# Fitting a minibinder to RecX

Our starting design is a 66-residue minibinder that rests two helices and an N-terminal loop against the regulatory protein RecX from Leptothrix cholodnii.

Target sequence: MASNRPQLSLKGRALKYLAAREHSRAELARKLAPHAGDPAEIEAVLDDLQARGFLSEARYVASVVHRRAERFGVARIRQELLSKGTPADQMTDALDALRTTELERARELWRRRFGQPPADAREAARQNRFLMSRGFSSDVVRQVLRLADHEHDHDNT

Starting design: GKEFILKGVKAEDIFEKMKDFYEYGKKSDPEESKEIIKALFRRMPKESREKYRKKYKKMIKELENL

Predicted structure:
Amino acid sequence: MASNRPQLSLKGRALKYLAAREHSRAELARKLAPHAGDPAEIEAVLDDLQARGFLSEARYVASVVHRRAERFGVARIRQELLSKGTPADQMTDALDALRTTELERARELWRRRFGQPPADAREAARQNRFLMSRGFSSDVVRQVLRLADHEHDHDNT
Amino acid sequence: GKEFILKGVKAEDIFEKMKDFYEYGKKSDPEESKEIIKALFRRMPKESREKYRKKYKKMIKELENL
Repeated sequence: MASNRPQLSLKGRALKYLAAREHSRAELARKLAPHAGDPAEIEAVLDDLQARGFLSEARYVASVVHRRAERFGVARIRQELLSKGTPADQMTDALDALRTTELERARELWRRRFGQPPADAREAARQNRFLMSRGFSSDVVRQVLRLADHEHDHDNT
Repeated sequence: GKEFILKGVKAEDIFEKMKDFYEYGKKSDPEESKEIIKALFRRMPKESREKYRKKYKKMIKELENL
């Protein structure tokens, strides 16, 4: 007894995923794998969707940056992109731009989360651990805390 | 949610895919197809949505009547 209901084509399934959000090519291939008998079929679908503009590594990278940059440093954002199979050459410009802005982004996050320089060494360690946990480099975190102290001292004189 | 836009995809191409899902939904799963068509329309460039709004609403209404 055959079903009357057609199944979504492999391309239809891919478009369903892309309608919800951007995807890296590798992530989308992984999601399609259960529905294809042949890896070559997946590659053909992805090539077509990429040629038509429905699939874009650049837009995926931009979507991750847009979602993460306010609260995370370059290291954490790079880690997310790598975990999704983003090719290294597809993230270079985005990571370079993120490095350029990392200090200012960390200063903005520090201001929102703490807003005041640490009063003692224990609070300094706490603020350091928080910023480090967000993936900001140790150099950036040191600069954030150093600049906070200098600005606070000037305002109090 | 944050809205994601299919930059670099022409509105005509998005609409052709909405039509593909409309035909699928008529034959199999109208509710799934409605959700996909809504998602595609929402991601269509804003300046293009008015051009396709009547056709979009008709697709949704016809799937609801199945």

In the binder's loop, Phe4 meets target Ser63, Leu6 and Val9 lie against target Phe54, and Lys7 makes a backbone hydrogen bond to target Arg59. Binder helix 1 sets Phe21 against target Leu8, Gly12 and Leu15. Helix 2 gathers around target Ala19, flanked by salt bridges from binder Glu32 to target Lys16 and from binder Arg43 to target Glu22.

All structures here, and all verdicts on binding, are computed rather than measured. Each variant mutates the best binder so far, called the parent, and is compared with it.

## The loop and the contact helices

Problem: Does mutating phenylalanine 4 to lysine weaken the interaction with the target?

Solution: Yes, the predicted interaction is far weaker. The loop trades an aromatic ring against target Ser63 for a flexible, charged chain, and the binder can no longer be placed reliably. Phe4 stays.

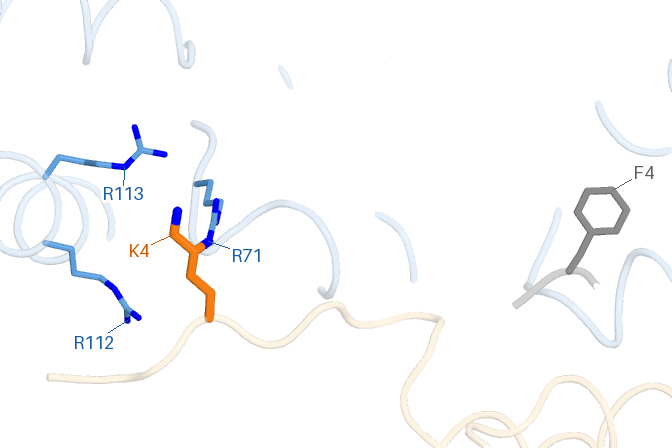
Phenylalanine 4 to lysine near target Arg71, Arg112 and Arg113, with the parent overlaid on the variant, the old side chain gray, the new one orange and target residues blue. Here and below, any dashes link polar atoms that lie close in one sampled model; the description keeps to bonds found in a majority of the models.

Problem: Would lysine 17 to tryptophan, together with isoleucine 36 to glutamine, be worth keeping?

Solution: No, predicted binding declines. In helix 1, Trp17 keeps lysine's contacts with target Leu15 and Phe54 and adds Leu18 and Ala19. In helix 2, however, Gln36 only grazes target Lys16, where isoleucine sat snugly, and binder Phe21 loses target Leu8 and Gly12. The added bulk may cost packing nearby, though neither mutation is tested alone.

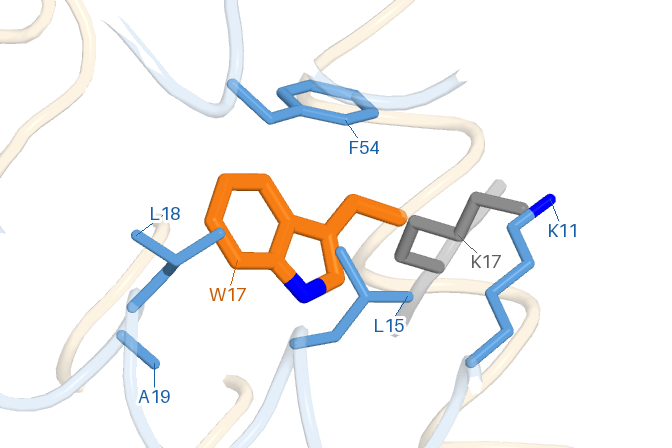
Lysine 17 to tryptophan, with target Leu15, Leu18, Ala19 and Phe54.

Problem: True or false: lysine 2 to tyrosine plus arginine 43 to phenylalanine would boost affinity.

Solution: False; predicted affinity goes down, and the parent stands. Binder Lys2 touches target His66, while Arg43 pairs with target Glu22 and hydrogen bonds to the backbone of target Leu18 and Ala19. Phenylalanine cannot supply those polar bonds, a plausible cost, but the variant's placement is too uncertain to interpret.

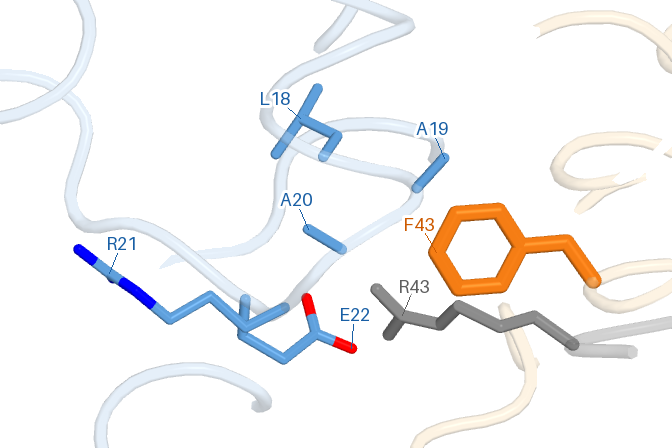
Arginine 43 to phenylalanine, with target Leu18 through Glu22.

Problem: Does serine 28 to glycine, with alanine 39 to leucine, strengthen or weaken the complex?

Solution: It greatly strengthens the modelled complex. In helix 1, Ser28 makes a backbone hydrogen bond to target Arg5 and leans on Pro6, whereas glycine just brushes both. In helix 2, Leu39 extends alanine's contact with target Ala19 to Ala20. Wider nonpolar coverage or a freer backbone could be responsible. Both mutations enter the new parent.

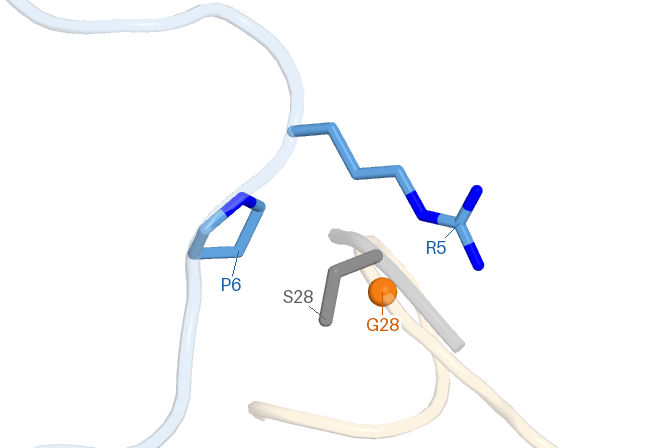
Serine 28 to glycine, with target Arg5 and Pro6.

## The binder's hydrophobic side chains

Problem: Does glutamate 3 to histidine, with phenylalanine 21 to asparagine, weaken the interaction?

Solution: Yes, the prediction is far weaker, and the pair is dropped. Binder Glu3 has no lasting target contact, whereas Phe21 covers target Leu8, Gly12 and Leu15. Small, polar asparagine suits that nonpolar patch poorly and is the likelier cause, although no dependable arrangement emerges to confirm it.

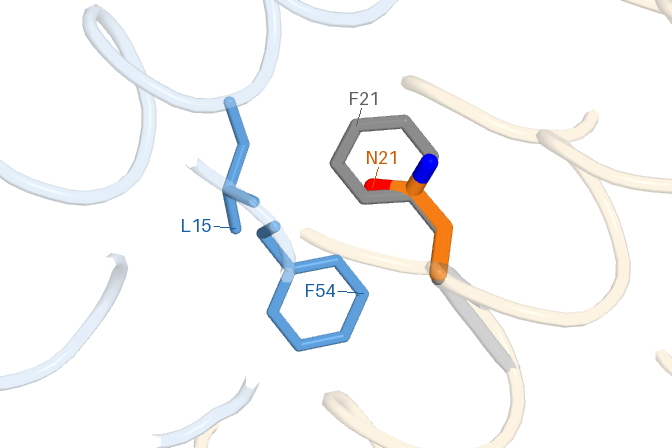
Phenylalanine 21 to asparagine in overlay, with target Leu15 and Phe54.

Problem: If glycine 1 to aspartate and isoleucine 5 to glutamate were adopted, would they be worth keeping?

Solution: No, computed binding falls steeply. In the parent's loop, Gly1 has no regular partner and Ile5 only skims target Glu22 and Arg59. With two more acidic groups there, the binder finds no clear position. The sparse original contacts do not explain so large a loss.

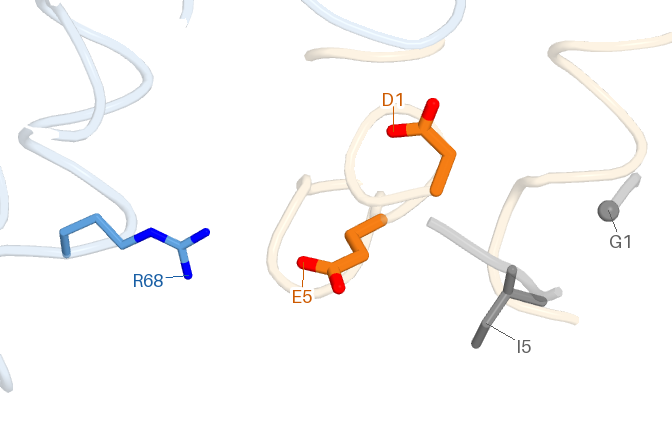
Isoleucine 5 to glutamate and glycine 1 to aspartate in overlay, with target Arg68.

Problem: True or false: phenylalanine 4 to histidine would raise affinity.

Solution: False; expected affinity drops, so Phe4 remains. The smaller, more polar ring fails to hold the contact with target Ser63. Elsewhere, binder Pro30 reaches target Arg5, but binder Lys17 approaches target Lys11, a potentially repulsive pairing.

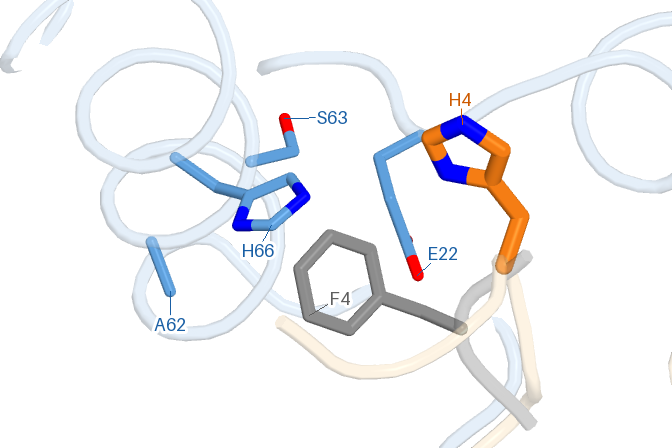
Phenylalanine 4 to histidine, with target Glu22, Ala62, Ser63 and His66.

Problem: Does leucine 6 to glutamate, with leucine 39 to phenylalanine, strengthen or weaken the complex?

Solution: It severely weakens the predicted complex, and both leucines stay. Binder Leu6 lies on target Phe54, and Leu39 on target Ala19 and Ala20. A charge may be unwelcome at the first site, or a ring too bulky at the second; the variant yields no trustworthy structure to decide between them.

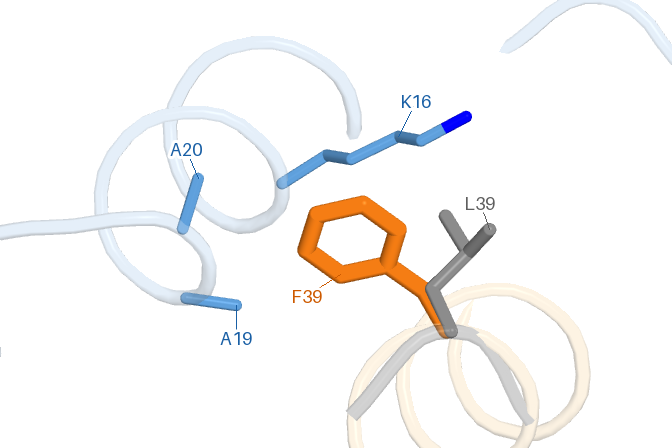
Leucine 39 to phenylalanine in overlay, with target Lys16, Ala19 and Ala20.

Problem: Does phenylalanine 4 to leucine weaken the interaction?

Solution: Yes, by a large predicted margin, and the parent is kept. Without the ring beside target Ser63, the binder's placement again becomes uncertain. Since histidine costs less than leucine or lysine, this position seems to prefer a flat aromatic shape, with hydrophobicity alone insufficient.

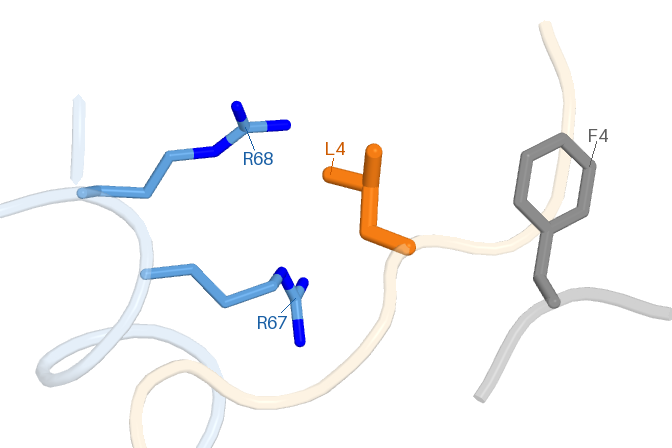
Phenylalanine 4 to leucine in overlay, with target Arg67 and Arg68.

## The centre and edges of the interface

Problem: Would leucine 40 to valine and arginine 43 to tryptophan be worth adopting together?

Solution: No, modelled binding declines. In helix 2, the shorter Val40 scarcely reaches target Ala19, on which leucine rests. Trp43 covers target Leu18, Ala19 and Phe54 but gives up arginine's hydrogen bond and its salt bridge to target Glu22. The new packing apparently fails to repay these combined losses.

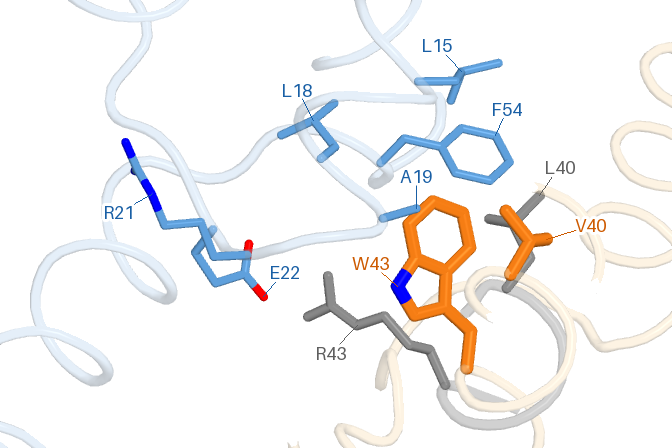
Arginine 43 to tryptophan and leucine 40 to valine, with target Leu18, Ala19, Glu22 and Phe54.

Problem: True or false: glycine 28 to valine would boost affinity.

Solution: False; predicted affinity falls sharply, and glycine stays. Valine presses against target Pro6, which glycine hardly meets, but the binder shifts. Its Ile5 gains target Ala19 through Arg21, while its Leu39 and Leu40 lose target Ala20 and Ala19, respectively. A branched side chain may not fit here without displacing the binder.

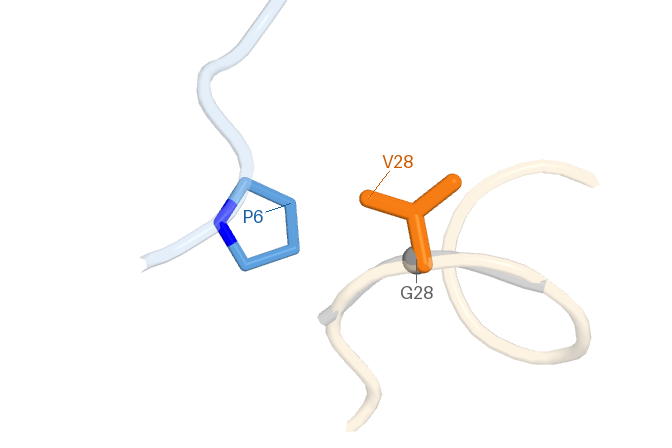
Glycine 28 to valine in overlay, with target Pro6.

Problem: Does phenylalanine 21 to tyrosine, with arginine 43 to lysine, strengthen or weaken the complex?

Solution: It weakens the computed complex greatly, so neither is kept. The binder sits differently: Tyr21 leaves target Leu8 and Gly12 and hydrogen bonds to the backbone of target Leu15 and Ala19. Binder Lys43 bonds to the backbone of target Ala20, without the bridge to Glu22. Even conservative mutations can rearrange an interface, perhaps because a new polar group needs a partner.

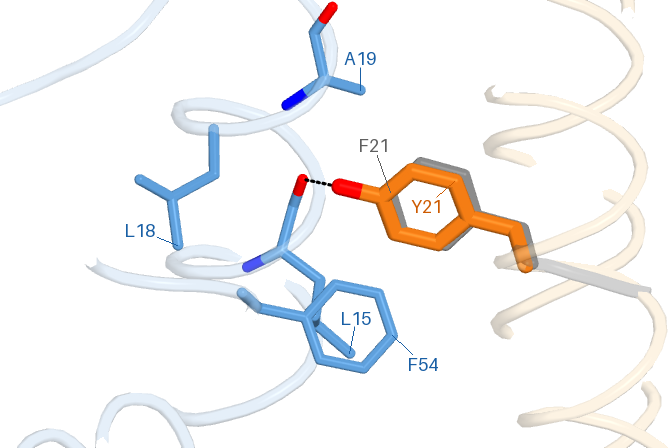
Phenylalanine 21 to tyrosine in overlay, with target Leu15, Leu18, Ala19 and Phe54.

Problem: Does glycine 1 to aspartate alone weaken the interaction?

Solution: No, the predicted interaction is essentially unaffected, and the parent stands. Binder Asp1 gains a backbone hydrogen bond to target His66, and Leu6 one to target Glu22, while Lys7 loses its bond to target Arg59. This points to isoleucine 5 to glutamate as the damaging half of the earlier pair.

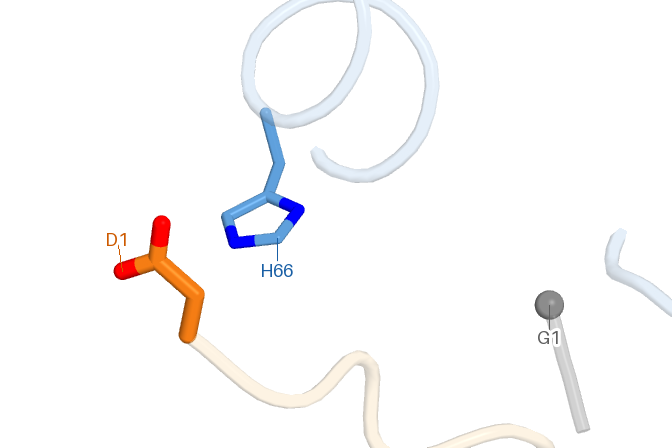
Glycine 1 to aspartate, with target His66.

Problem: Would isoleucine 5 to aspartate, with phenylalanine 21 to leucine, be worth keeping?

Solution: No, predicted binding is far poorer. The binder docks another way, with Asp5 against target Arg21 and Leu21 against target Leu15 and Phe54, away from Leu8 and Gly12. An acid at position 5 and the loss of Phe21 have each accompanied large declines before, so either could contribute.

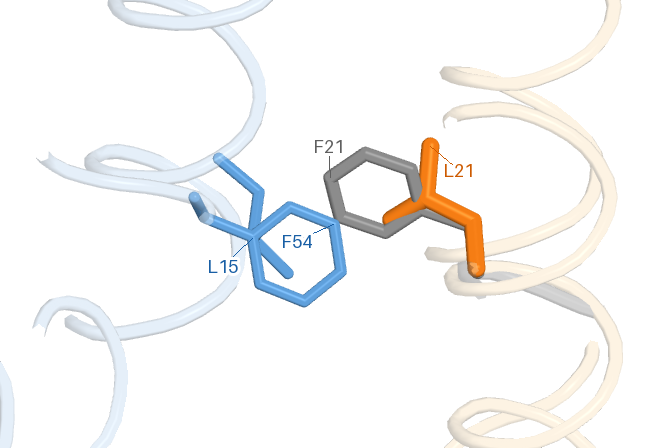
Phenylalanine 21 to leucine in overlay, with target Leu15 and Phe54.

## Helix 2 and its surroundings

Problem: True or false: isoleucine 36 to threonine would increase affinity.

Solution: True, predicted affinity goes up, and Thr36 joins the parent. Both side chains lie against target Lys16, so the contacts do not explain the gain. A compact, partly polar residue may suit this charged neighbourhood. The longer glutamine appeared in a poorer variant, though alongside another mutation.

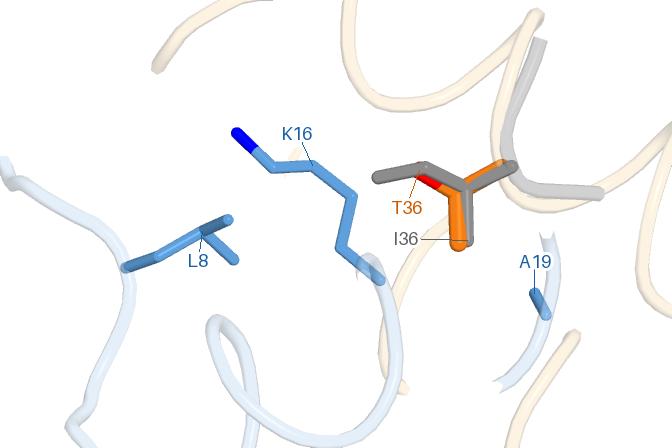
Isoleucine 36 to threonine, with target Leu8, Lys16 and Ala19.

Problem: Does leucine 39 to asparagine, with leucine 40 to phenylalanine, strengthen or weaken the complex?

Solution: It strengthens the modelled complex, and both mutations are carried forward. Binder Asn39 retains target Ala19 and Ala20, while Phe40 reaches beyond target Ala19 to Leu15 and Phe54. Binder Arg43 gains a hydrogen bond to the backbone of target Leu18, although binder Ile14 loses target Phe54. The ring plausibly fills the nonpolar centre better, but the credit belongs to the pair.

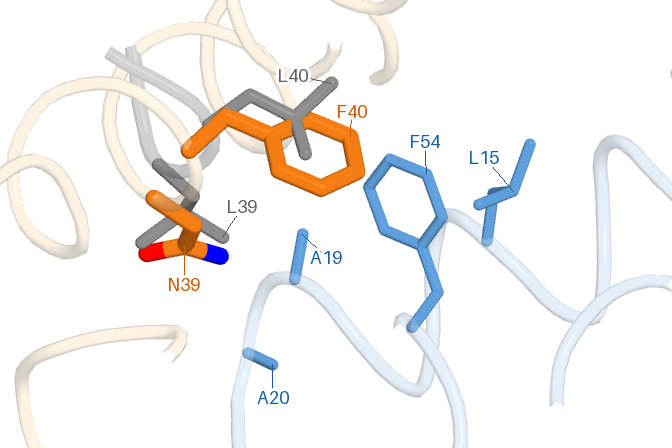
Leucine 39 to asparagine and leucine 40 to phenylalanine, with target Leu15, Ala19, Ala20 and Phe54.

Problem: Does asparagine 65 to glutamate weaken the interaction?

Solution: No, computed binding barely changes, and the parent is retained. Position 65 lies in binder helix 3, where neither residue consistently meets the target. Elsewhere, binder Glu3 gains a hydrogen bond to target His66, and binder Lys27 loses target Pro6.

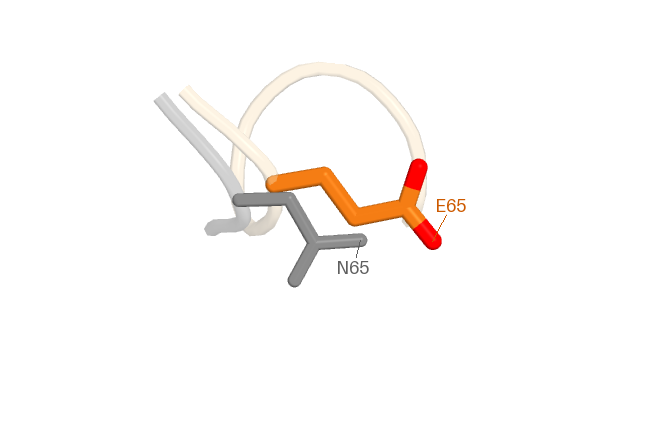
Asparagine 65 to glutamate, with no target residue close enough to draw.

## The whole interface

The best design carries serine 28 to glycine, isoleucine 36 to threonine, alanine 39 to asparagine and leucine 40 to phenylalanine. It is predicted to bind far better than the start, through a confidently modelled interface.

Final design: GKEFILKGVKAEDIFEKMKDFYEYGKKGDPEESKETIKNFFRRMPKESREKYRKKYKKMIKELENL

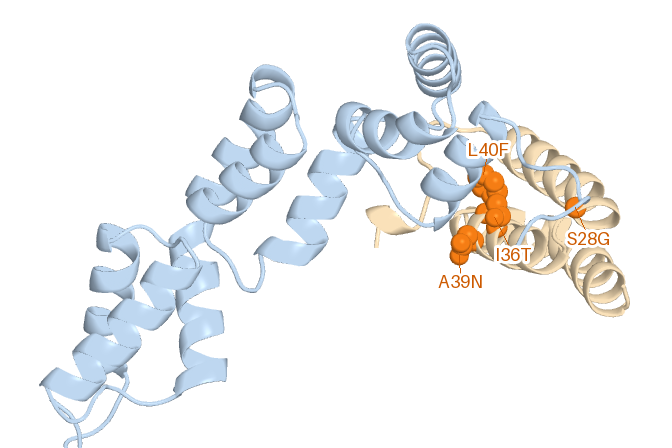
The final complex, with the target pale blue, the binder pale orange and side chains that differ from the start as orange spheres.

The predictions favor nonpolar coverage of target Leu8, Leu15, Ala19 and Phe54, supplied by binder Phe21 and Phe40 with Leu6 and Val9. Around that centre sit complementary charges: binder Asp29 against target Arg5, Glu32 against target Lys16, and Arg43 against target Glu22. Compact side chains suit binder positions 28 and 36, and position 39 accommodates leucine or asparagine. Of the gains, only threonine 36 is shown in isolation.

The predictions also favor keeping binder Phe4, although it has no steady target contact in the final model. They argue against valine at 28 and, less certainly because the mutations came in pairs, against acids at 5 or 6, tryptophan at 17, a shorter side chain at 40, and replacing Phe21 or Arg43. Extra packing at one position appears worthwhile only when the neighbouring contacts and the binder's overall placement largely survive.